# A nanobody against a bacterial superoxide dismutase

Our starting design is a nanobody that lays its CDR2 loop against a pair of neighboring tryptophans on a bacterial superoxide dismutase, while CDR3 reaches an adjacent patch of the surface. Every structure and binding effect you will meet here is computed rather than measured.

The target: MYRVIEMYGDYEPWWFIEGWEEDVIMSQSFDKYYDALKYYKSCWFELEKKNPLYKSRSDLMTIFWDPADKRWCDECDEYLQQYHSLALLQDEQVIPDEKLRPGYEKQTGQEKHRSCRMKWR

The starting nanobody: QVQLQESGGGLVQPGGSLRLSCAASGLTFSNYILSWYRQAPGKERELVATTDPFGDDTQYADSVKGRFTISRDNAKNTVSLQMNSLKPEDTAVYYCNLLYNVLGQRTEYWGQGTQVTVSS

Predicted starting complex, target first:
Amino acid sequence: MYRVIEMYGDYEPWWFIEGWEEDVIMSQSFDKYYDALKYYKSCWFELEKKNPLYKSRSDLMTIFWDPADKRWCDECDEYLQQYHSLALLQDEQVIPDEKLRPGYEKQTGQEKHRSCRMKWR
Amino acid sequence: QVQLQESGGGLVQPGGSLRLSCAASGLTFSNYILSWYRQAPGKERELVATTDPFGDDTQYADSVKGRFTISRDNAKNTVSLQMNSLKPEDTAVYYCNLLYNVLGQRTEYWGQGTQVTVSS
């Protein structure tokens, strides 16, 4: 079972911060890996059109963002960068090492680290 | 059986360095967020450093930025914390932590801790 998820929120998808499921705005399940991968790539290109920056990883997770898209966080006393994200999961887990895709590793910008996340863990 | 073993703690003078290591058996690290926490006497446990399952992204407490470096070796199932320019305020028991939190499942393991003492 493979799942492609799209998220929008305060965190990169690879942290799986408690409650991360509340940031999911789209989820599609697939029986076959290649069907999930095609769908992931399709969503990837649509998000690239809408966002000036991205970081795509070989583990089939990507963040897309606009530096102007920030949210004030009262708890953190700072603005937090918002991310529009994609992930492809296998059996509700990150993909195994043998399915890594080095050719997918590329980026157009750098994400900002969040000090607020450190205080809440 | 999952087992975590920290090592590398000890007594060091201010300005010195230590390297903590945490080795795991009974699991594969590659799915886990790896973190180091510390707890000083009379204080709450605090997050010191964390790295994502891929080892690509890291975060640090403001009090240790620039002095501490977390690293992971998924092939050896180890995570390390290089601690430089140590201060008396860094004195604490340091714990490694493994966290997996995906779709309704949360699995977390803690090490037993290793003492770091920074004292003249």

Numbering runs sequentially along each chain, without an antibody scheme. The binder's Ile33, Thr50, Asp52, Asp57 and Gln59 gather around target Trp15, and its Asp52 and Asp56 form salt bridges to target Arg57. In CDR3, Tyr100 through Leu103 meet target Phe16, Trp20, Glu92 and Gln93.

All substitutions are in the binder. We compare each variant with the incumbent, the best design so far.

## 1. S35R + T58D

Once S35R + T58D is in the sequence, predicted affinity is lower. The binder's Ser35, in CDR1, has no stable contact, and its Thr58, in CDR2, only grazes target Trp15. Both become charged, and the variant has no reliable pose, so we cannot say which is responsible.

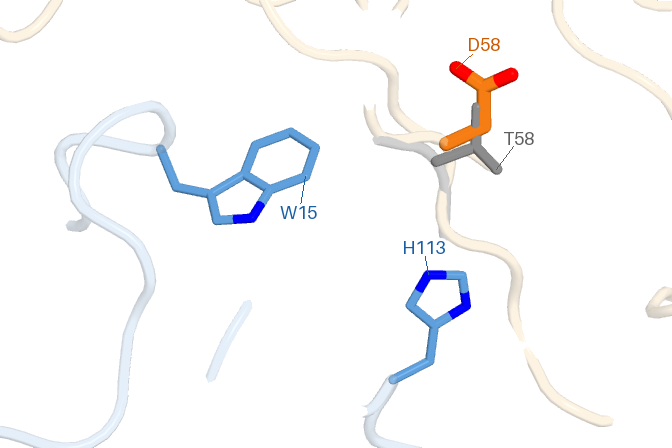
T58D beside target Trp15 and His113, with the old side chain gray, the new one orange and target residues blue. Only one of the repeated predictions is pictured each time, with dashes for its possible hydrogen bonds; only those that persist from model to model count as bonds in the text.

## 2. D52E + N101G

Modeling suggests that, upon D52E + N101G, the binder loses much of its affinity. Its Asp52 packs against target Trp14 and Trp15 and pairs with target Arg57, while its Asn101 hydrogen-bonds to target Phe16 and Trp20 through backbone atoms. Glutamate lengthens one side chain and glycine removes the other. No dependable pose emerges to separate their effects.

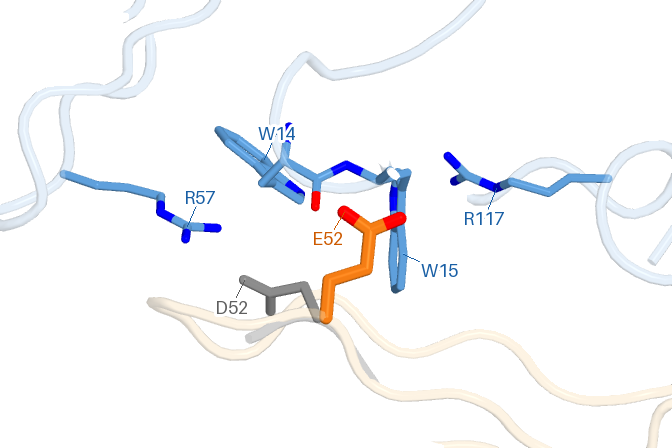
D52E laid onto the earlier design's pose, near target Trp14, Trp15 and Arg57.

## 3. D57Y

Against the target, the D57Y variant is predicted to perform far worse than the incumbent. The binder's Asp57, in CDR2, hydrogen-bonds to target Trp14 and Trp15, although it sits near the like charges of target Glu12 and Glu111. Tyrosine removes that repulsion, yet the complex cannot be placed with confidence. Perhaps the site needs a compact carboxylate.

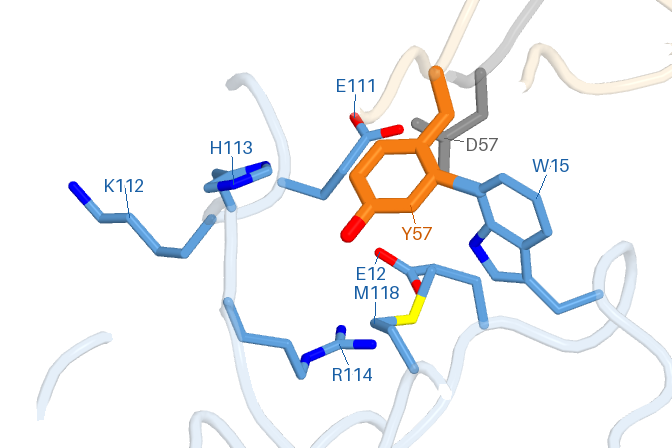
D57Y with target Glu12, Trp15, Glu111 and Lys112.

## 4. D52E

The computed affinity conferred by D52E alone trails the incumbent's by a wide margin. Glutamate keeps the charge that pairs with target Arg57 and adds just one methylene. In this background, that is enough to leave the pose uncertain, with no help from a change at binder Asn101.

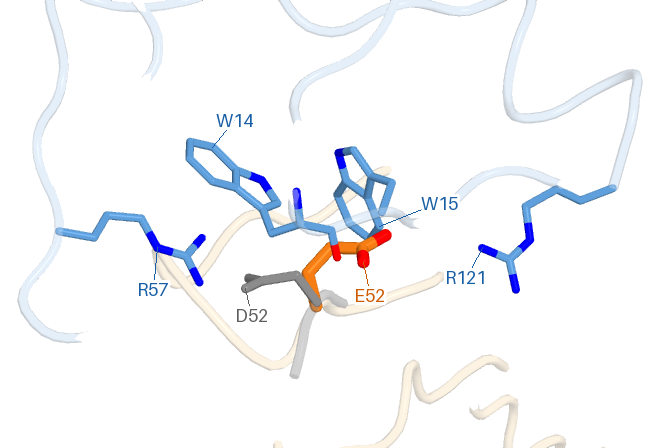
D52E superimposed on the earlier design's pose, with target Trp14, Trp15 and Arg57.

## 5. T58L + L99V

If T58L + L99V is made, binding is predicted to be much poorer. The binder's Thr58 merely brushes target Trp15, and its Leu99, in CDR3, has no lasting contact, so the contacts explain little. With no trustworthy pose, we can only suspect that one or both help shape their loops.

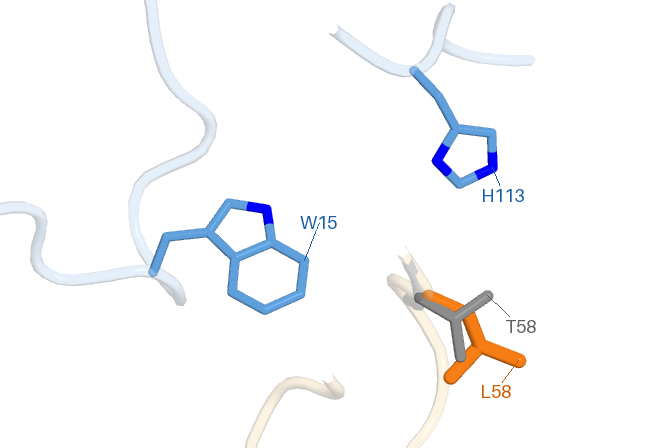
T58L laid onto the earlier design's pose, near target Trp15 and His113.

## 6. D57F + Q59I

Think of D57F + Q59I as a large downgrade to predicted binding. Alongside the binder's Asp57, its Gln59 lies against target Trp15, Arg114, Arg117 and Met118. Neither new side chain can hydrogen-bond, and no convincing pose appears. This echoes the tyrosine result, though isoleucine may share the blame.

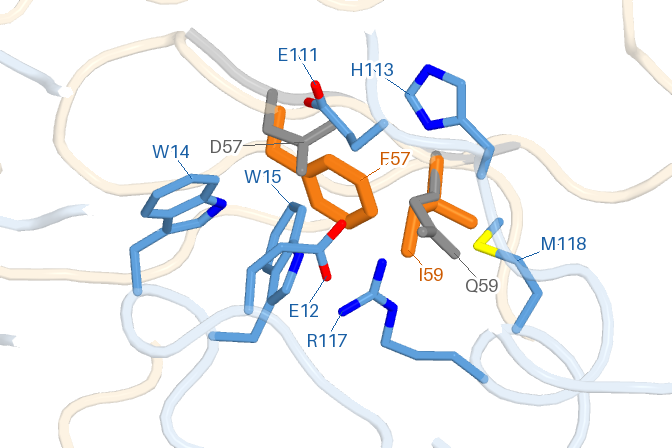
D57F + Q59I laid onto the earlier design's pose, among target Trp14, Trp15, Arg117 and Met118.

## 7. F54L

With F54L in the sequence, predicted affinity is higher. At this CDR2 position, leucine packs against the same target residues as phenylalanine: Arg57, Asp59 and Leu100. Nearby, binder Gln59 gains a hydrogen bond to target His113, and binder Asp56 escapes the like charge of target Glu105, though binder Asp52 now approaches target Asp59. The smaller side chain may let the loop settle better. F54L is carried forward.

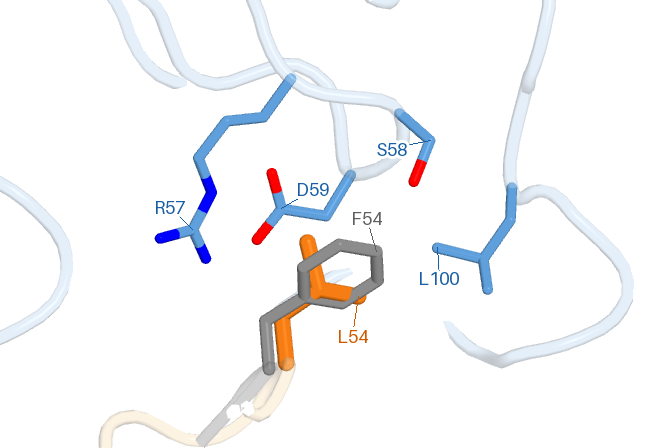
F54L against target Arg57, Asp59 and Leu100.

## 8. Y100Q + V102H

Modeling suggests that the binder gains affinity upon Y100Q + V102H. In CDR3, Tyr100 rests on target Gln93, which glutamine hardly reaches. The binder's Val102 packs against target Phe16 and Glu92; histidine gives up Phe16, meets both Glu92 and Gln93, and hydrogen-bonds to the Glu92 backbone. A polar ring plausibly suits this polar loop, but we cannot divide the credit. Both substitutions join the incumbent.

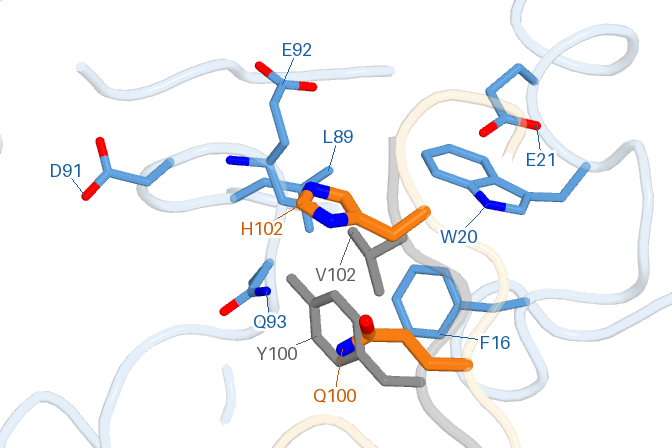
Y100Q + V102H near target Phe16, Glu92 and Gln93.

## 9. H102D

The H102D variant is expected to perform worse against the target than the incumbent. Aspartate still touches target Glu92, but loses the backbone hydrogen bond and the contact with target Gln93. A carboxylate cannot donate that bond, and it probably sits poorly beside an acidic loop.

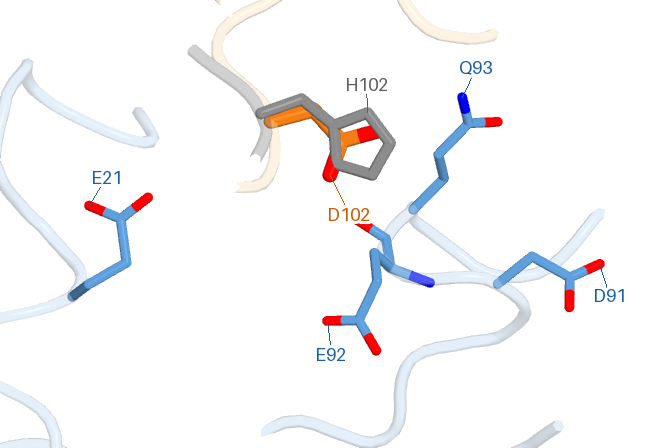
H102D beside target Asp91, Glu92 and Gln93.

## 10. D52E

The predicted affinity conferred by D52E falls far short of the incumbent's. The binder's Asp52 still lies against the target's tryptophan pair and bridges to target Arg57. With glutamate, the pose is again unresolved, so the substitutions adopted so far do not make it tolerable.

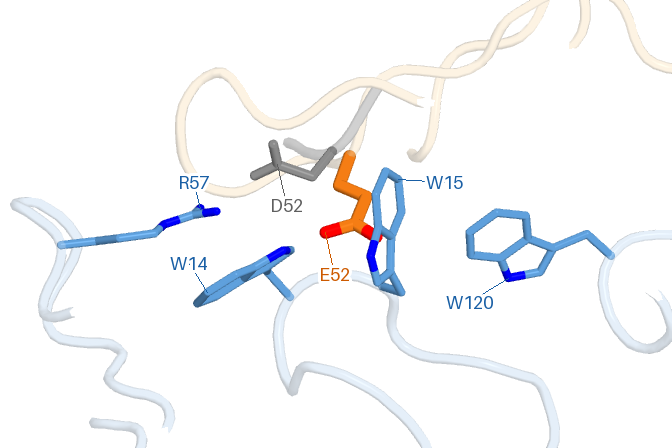
D52E laid onto the earlier design's pose, with target Trp14, Trp15, Arg57 and Trp120.

## 11. D52P + H102G

If we make D52P + H102G, modeled binding is much poorer. Proline cannot form the salt bridge to target Arg57 and constrains the CDR2 backbone. Glycine removes the ring that meets target Glu92 and Gln93. Either could be costly, and there is no reliable pose to inspect.

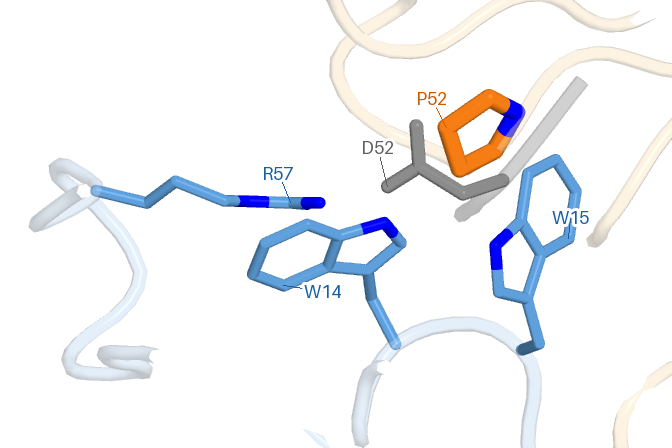
D52P near target Trp14, Trp15 and Arg57.

## 12. T50I

Think of T50I as neutral for predicted binding. In the incumbent, Thr50 of CDR2 packs against target Trp15 and Trp120, while isoleucine keeps only Trp120. Its extra hydrophobic surface may offset the lost contact. With nothing gained, threonine stays.

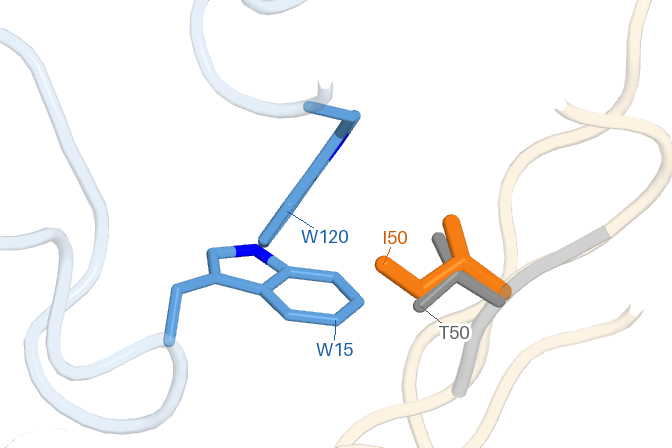
T50I with target Trp15 and Trp120.

## 13. N31T + D57N

Once N31T + D57N is in place, predicted affinity is far lower. In CDR1, threonine trades Asn31's hydrogen bond to target Gln93 for packing on Gln93 and Val94. The binder's new Asn57 stays against the tryptophans, but hydrogen-bonds to target Glu111 instead of Trp14.

Elsewhere, binder Asn101 gains a bond to the backbone of target Ile17, but salt bridges disappear between binder Asp56 and target Arg57, and between binder Arg106 and target Glu18. Shape alone may not be enough at binder position 57, although N31T clouds that inference.

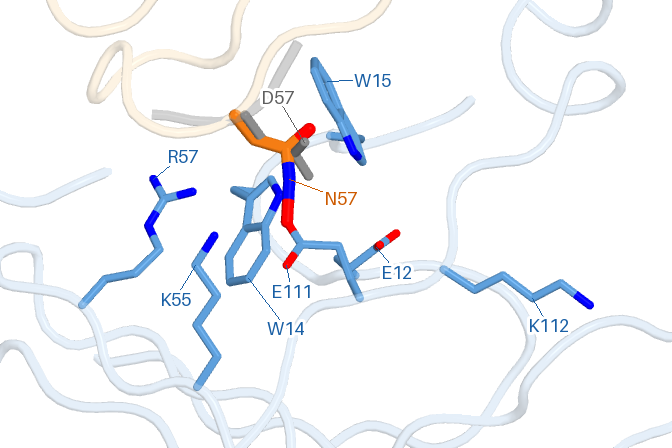
D57N among target Trp14, Trp15, Arg57 and Glu111.

## 14. I33Y

Modeling suggests a large loss of affinity upon I33Y. In CDR1, Ile33 packs against target Trp15; tyrosine also reaches target Trp14 and hydrogen-bonds to its backbone. Binder Leu103 gains packing too, but hydrogen bonds vanish between binder Asn31 and target Gln93, and between binder Gly104 and target Glu21. The bulky ring may buy its local contacts by displacing the surrounding loops.

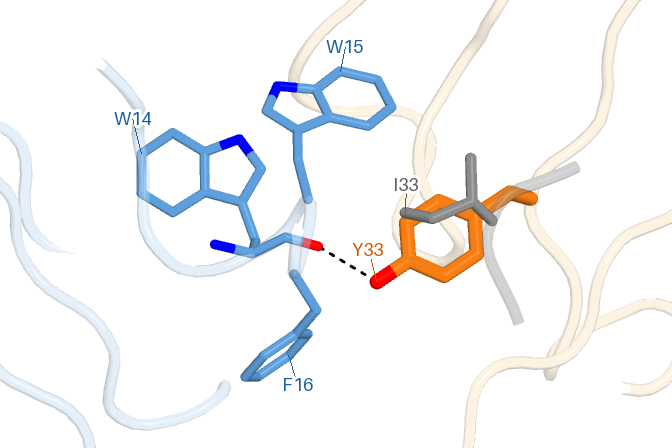
I33Y against target Trp14, Trp15 and Phe16.

## 15. T51F

Against the target, the T51F variant is predicted to fare far worse than the incumbent. The binder's Thr51 makes only a glancing contact with target Trp15, and phenylalanine yields no credible pose. A large ring here might distort CDR2, but the contacts cannot tell us.

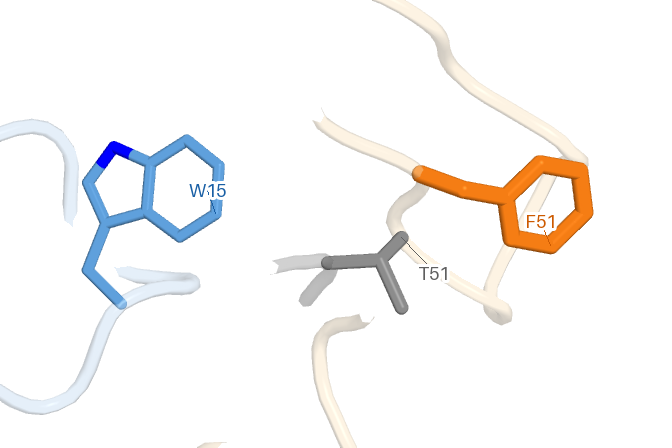
T51F near target Trp15.

## 16. S30R

The predicted affinity conferred by S30R exceeds the incumbent's. Ser30, in CDR1, scarcely reaches target Val94. Arginine packs along that valine, hydrogen-bonds to the backbone of target Ile95 and forms a salt bridge with target Asp97. Its length and positive tip appear to supply a new anchor at the rim. S30R is carried forward.

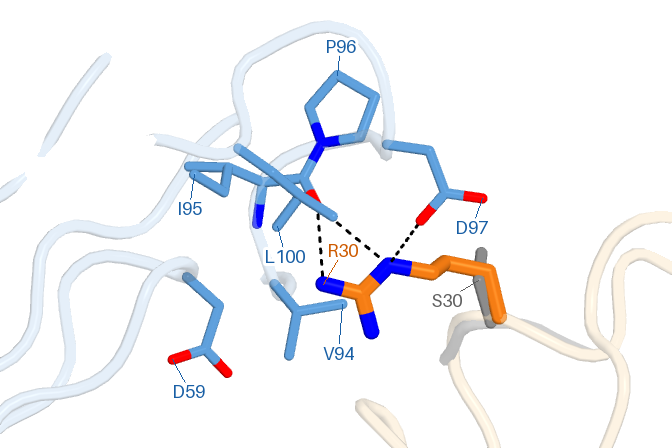
S30R with target Val94, Ile95 and Asp97.

## 17. D52E

If D52E is made now, predicted binding is comparable. Glutamate keeps the packing on target Trp14 and Trp15 and the salt bridge to target Arg57, while binder Asp56 loses its packing on that arginine. Only S30R separates this from variant 10, so the added anchor may steady the complex enough to accept a longer side chain. Aspartate stays.

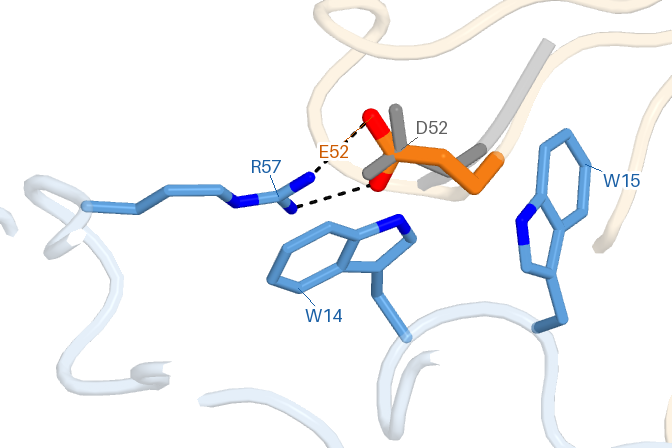
D52E against target Trp14, Trp15 and Arg57.

## What the predictions favor

The best design is variant 16, carrying S30R + F54L + Y100Q + V102H. Its interface is modeled with confidence, and its predicted binding is far better than at the start.

Its sequence: QVQLQESGGGLVQPGGSLRLSCAASGLTFRNYILSWYRQAPGKERELVATTDPLGDDTQYADSVKGRFTISRDNAKNTVSLQMNSLKPEDTAVYYCNLLQNHLGQRTEYWGQGTQVTVSS

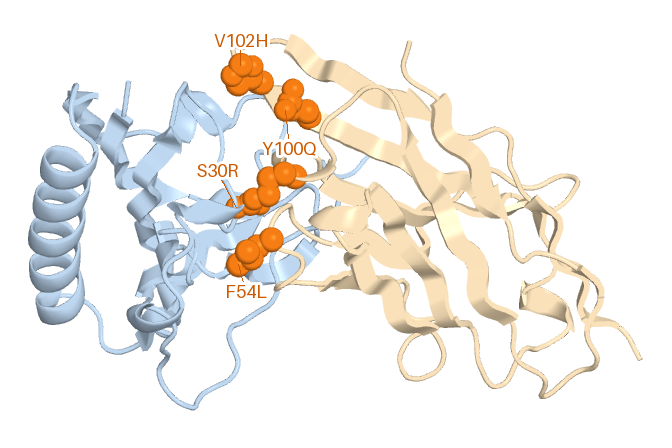
The final complex, with the target pale blue, the binder pale orange and side chains that differ from the start as orange spheres.

At the center, the predictions favor compact side chains around target Trp14 and Trp15: the binder's Ile33, Asp52 and Asp57, with either threonine or isoleucine at position 50. The binder's Asp52, Asp56 and Asp57 also supply negative charge to target Arg57, Lys55 and Lys112. Beside them, leucine is preferred to phenylalanine at position 54.

Around the edge, they favor a long, positive side chain at binder position 30 to reach target Asp97, and histidine at 102, adopted with glutamine at 100, against target Glu92 and Gln93. The binder's Asn31, Gln59, Asn101, Gly104 and Arg106 complete the polar rim.

They argue against aromatic rings at binder positions 33, 51 and 57, and against aspartate at 102. Glutamate at 52 is tolerated only alongside Arg30, and even there it brings no predicted gain.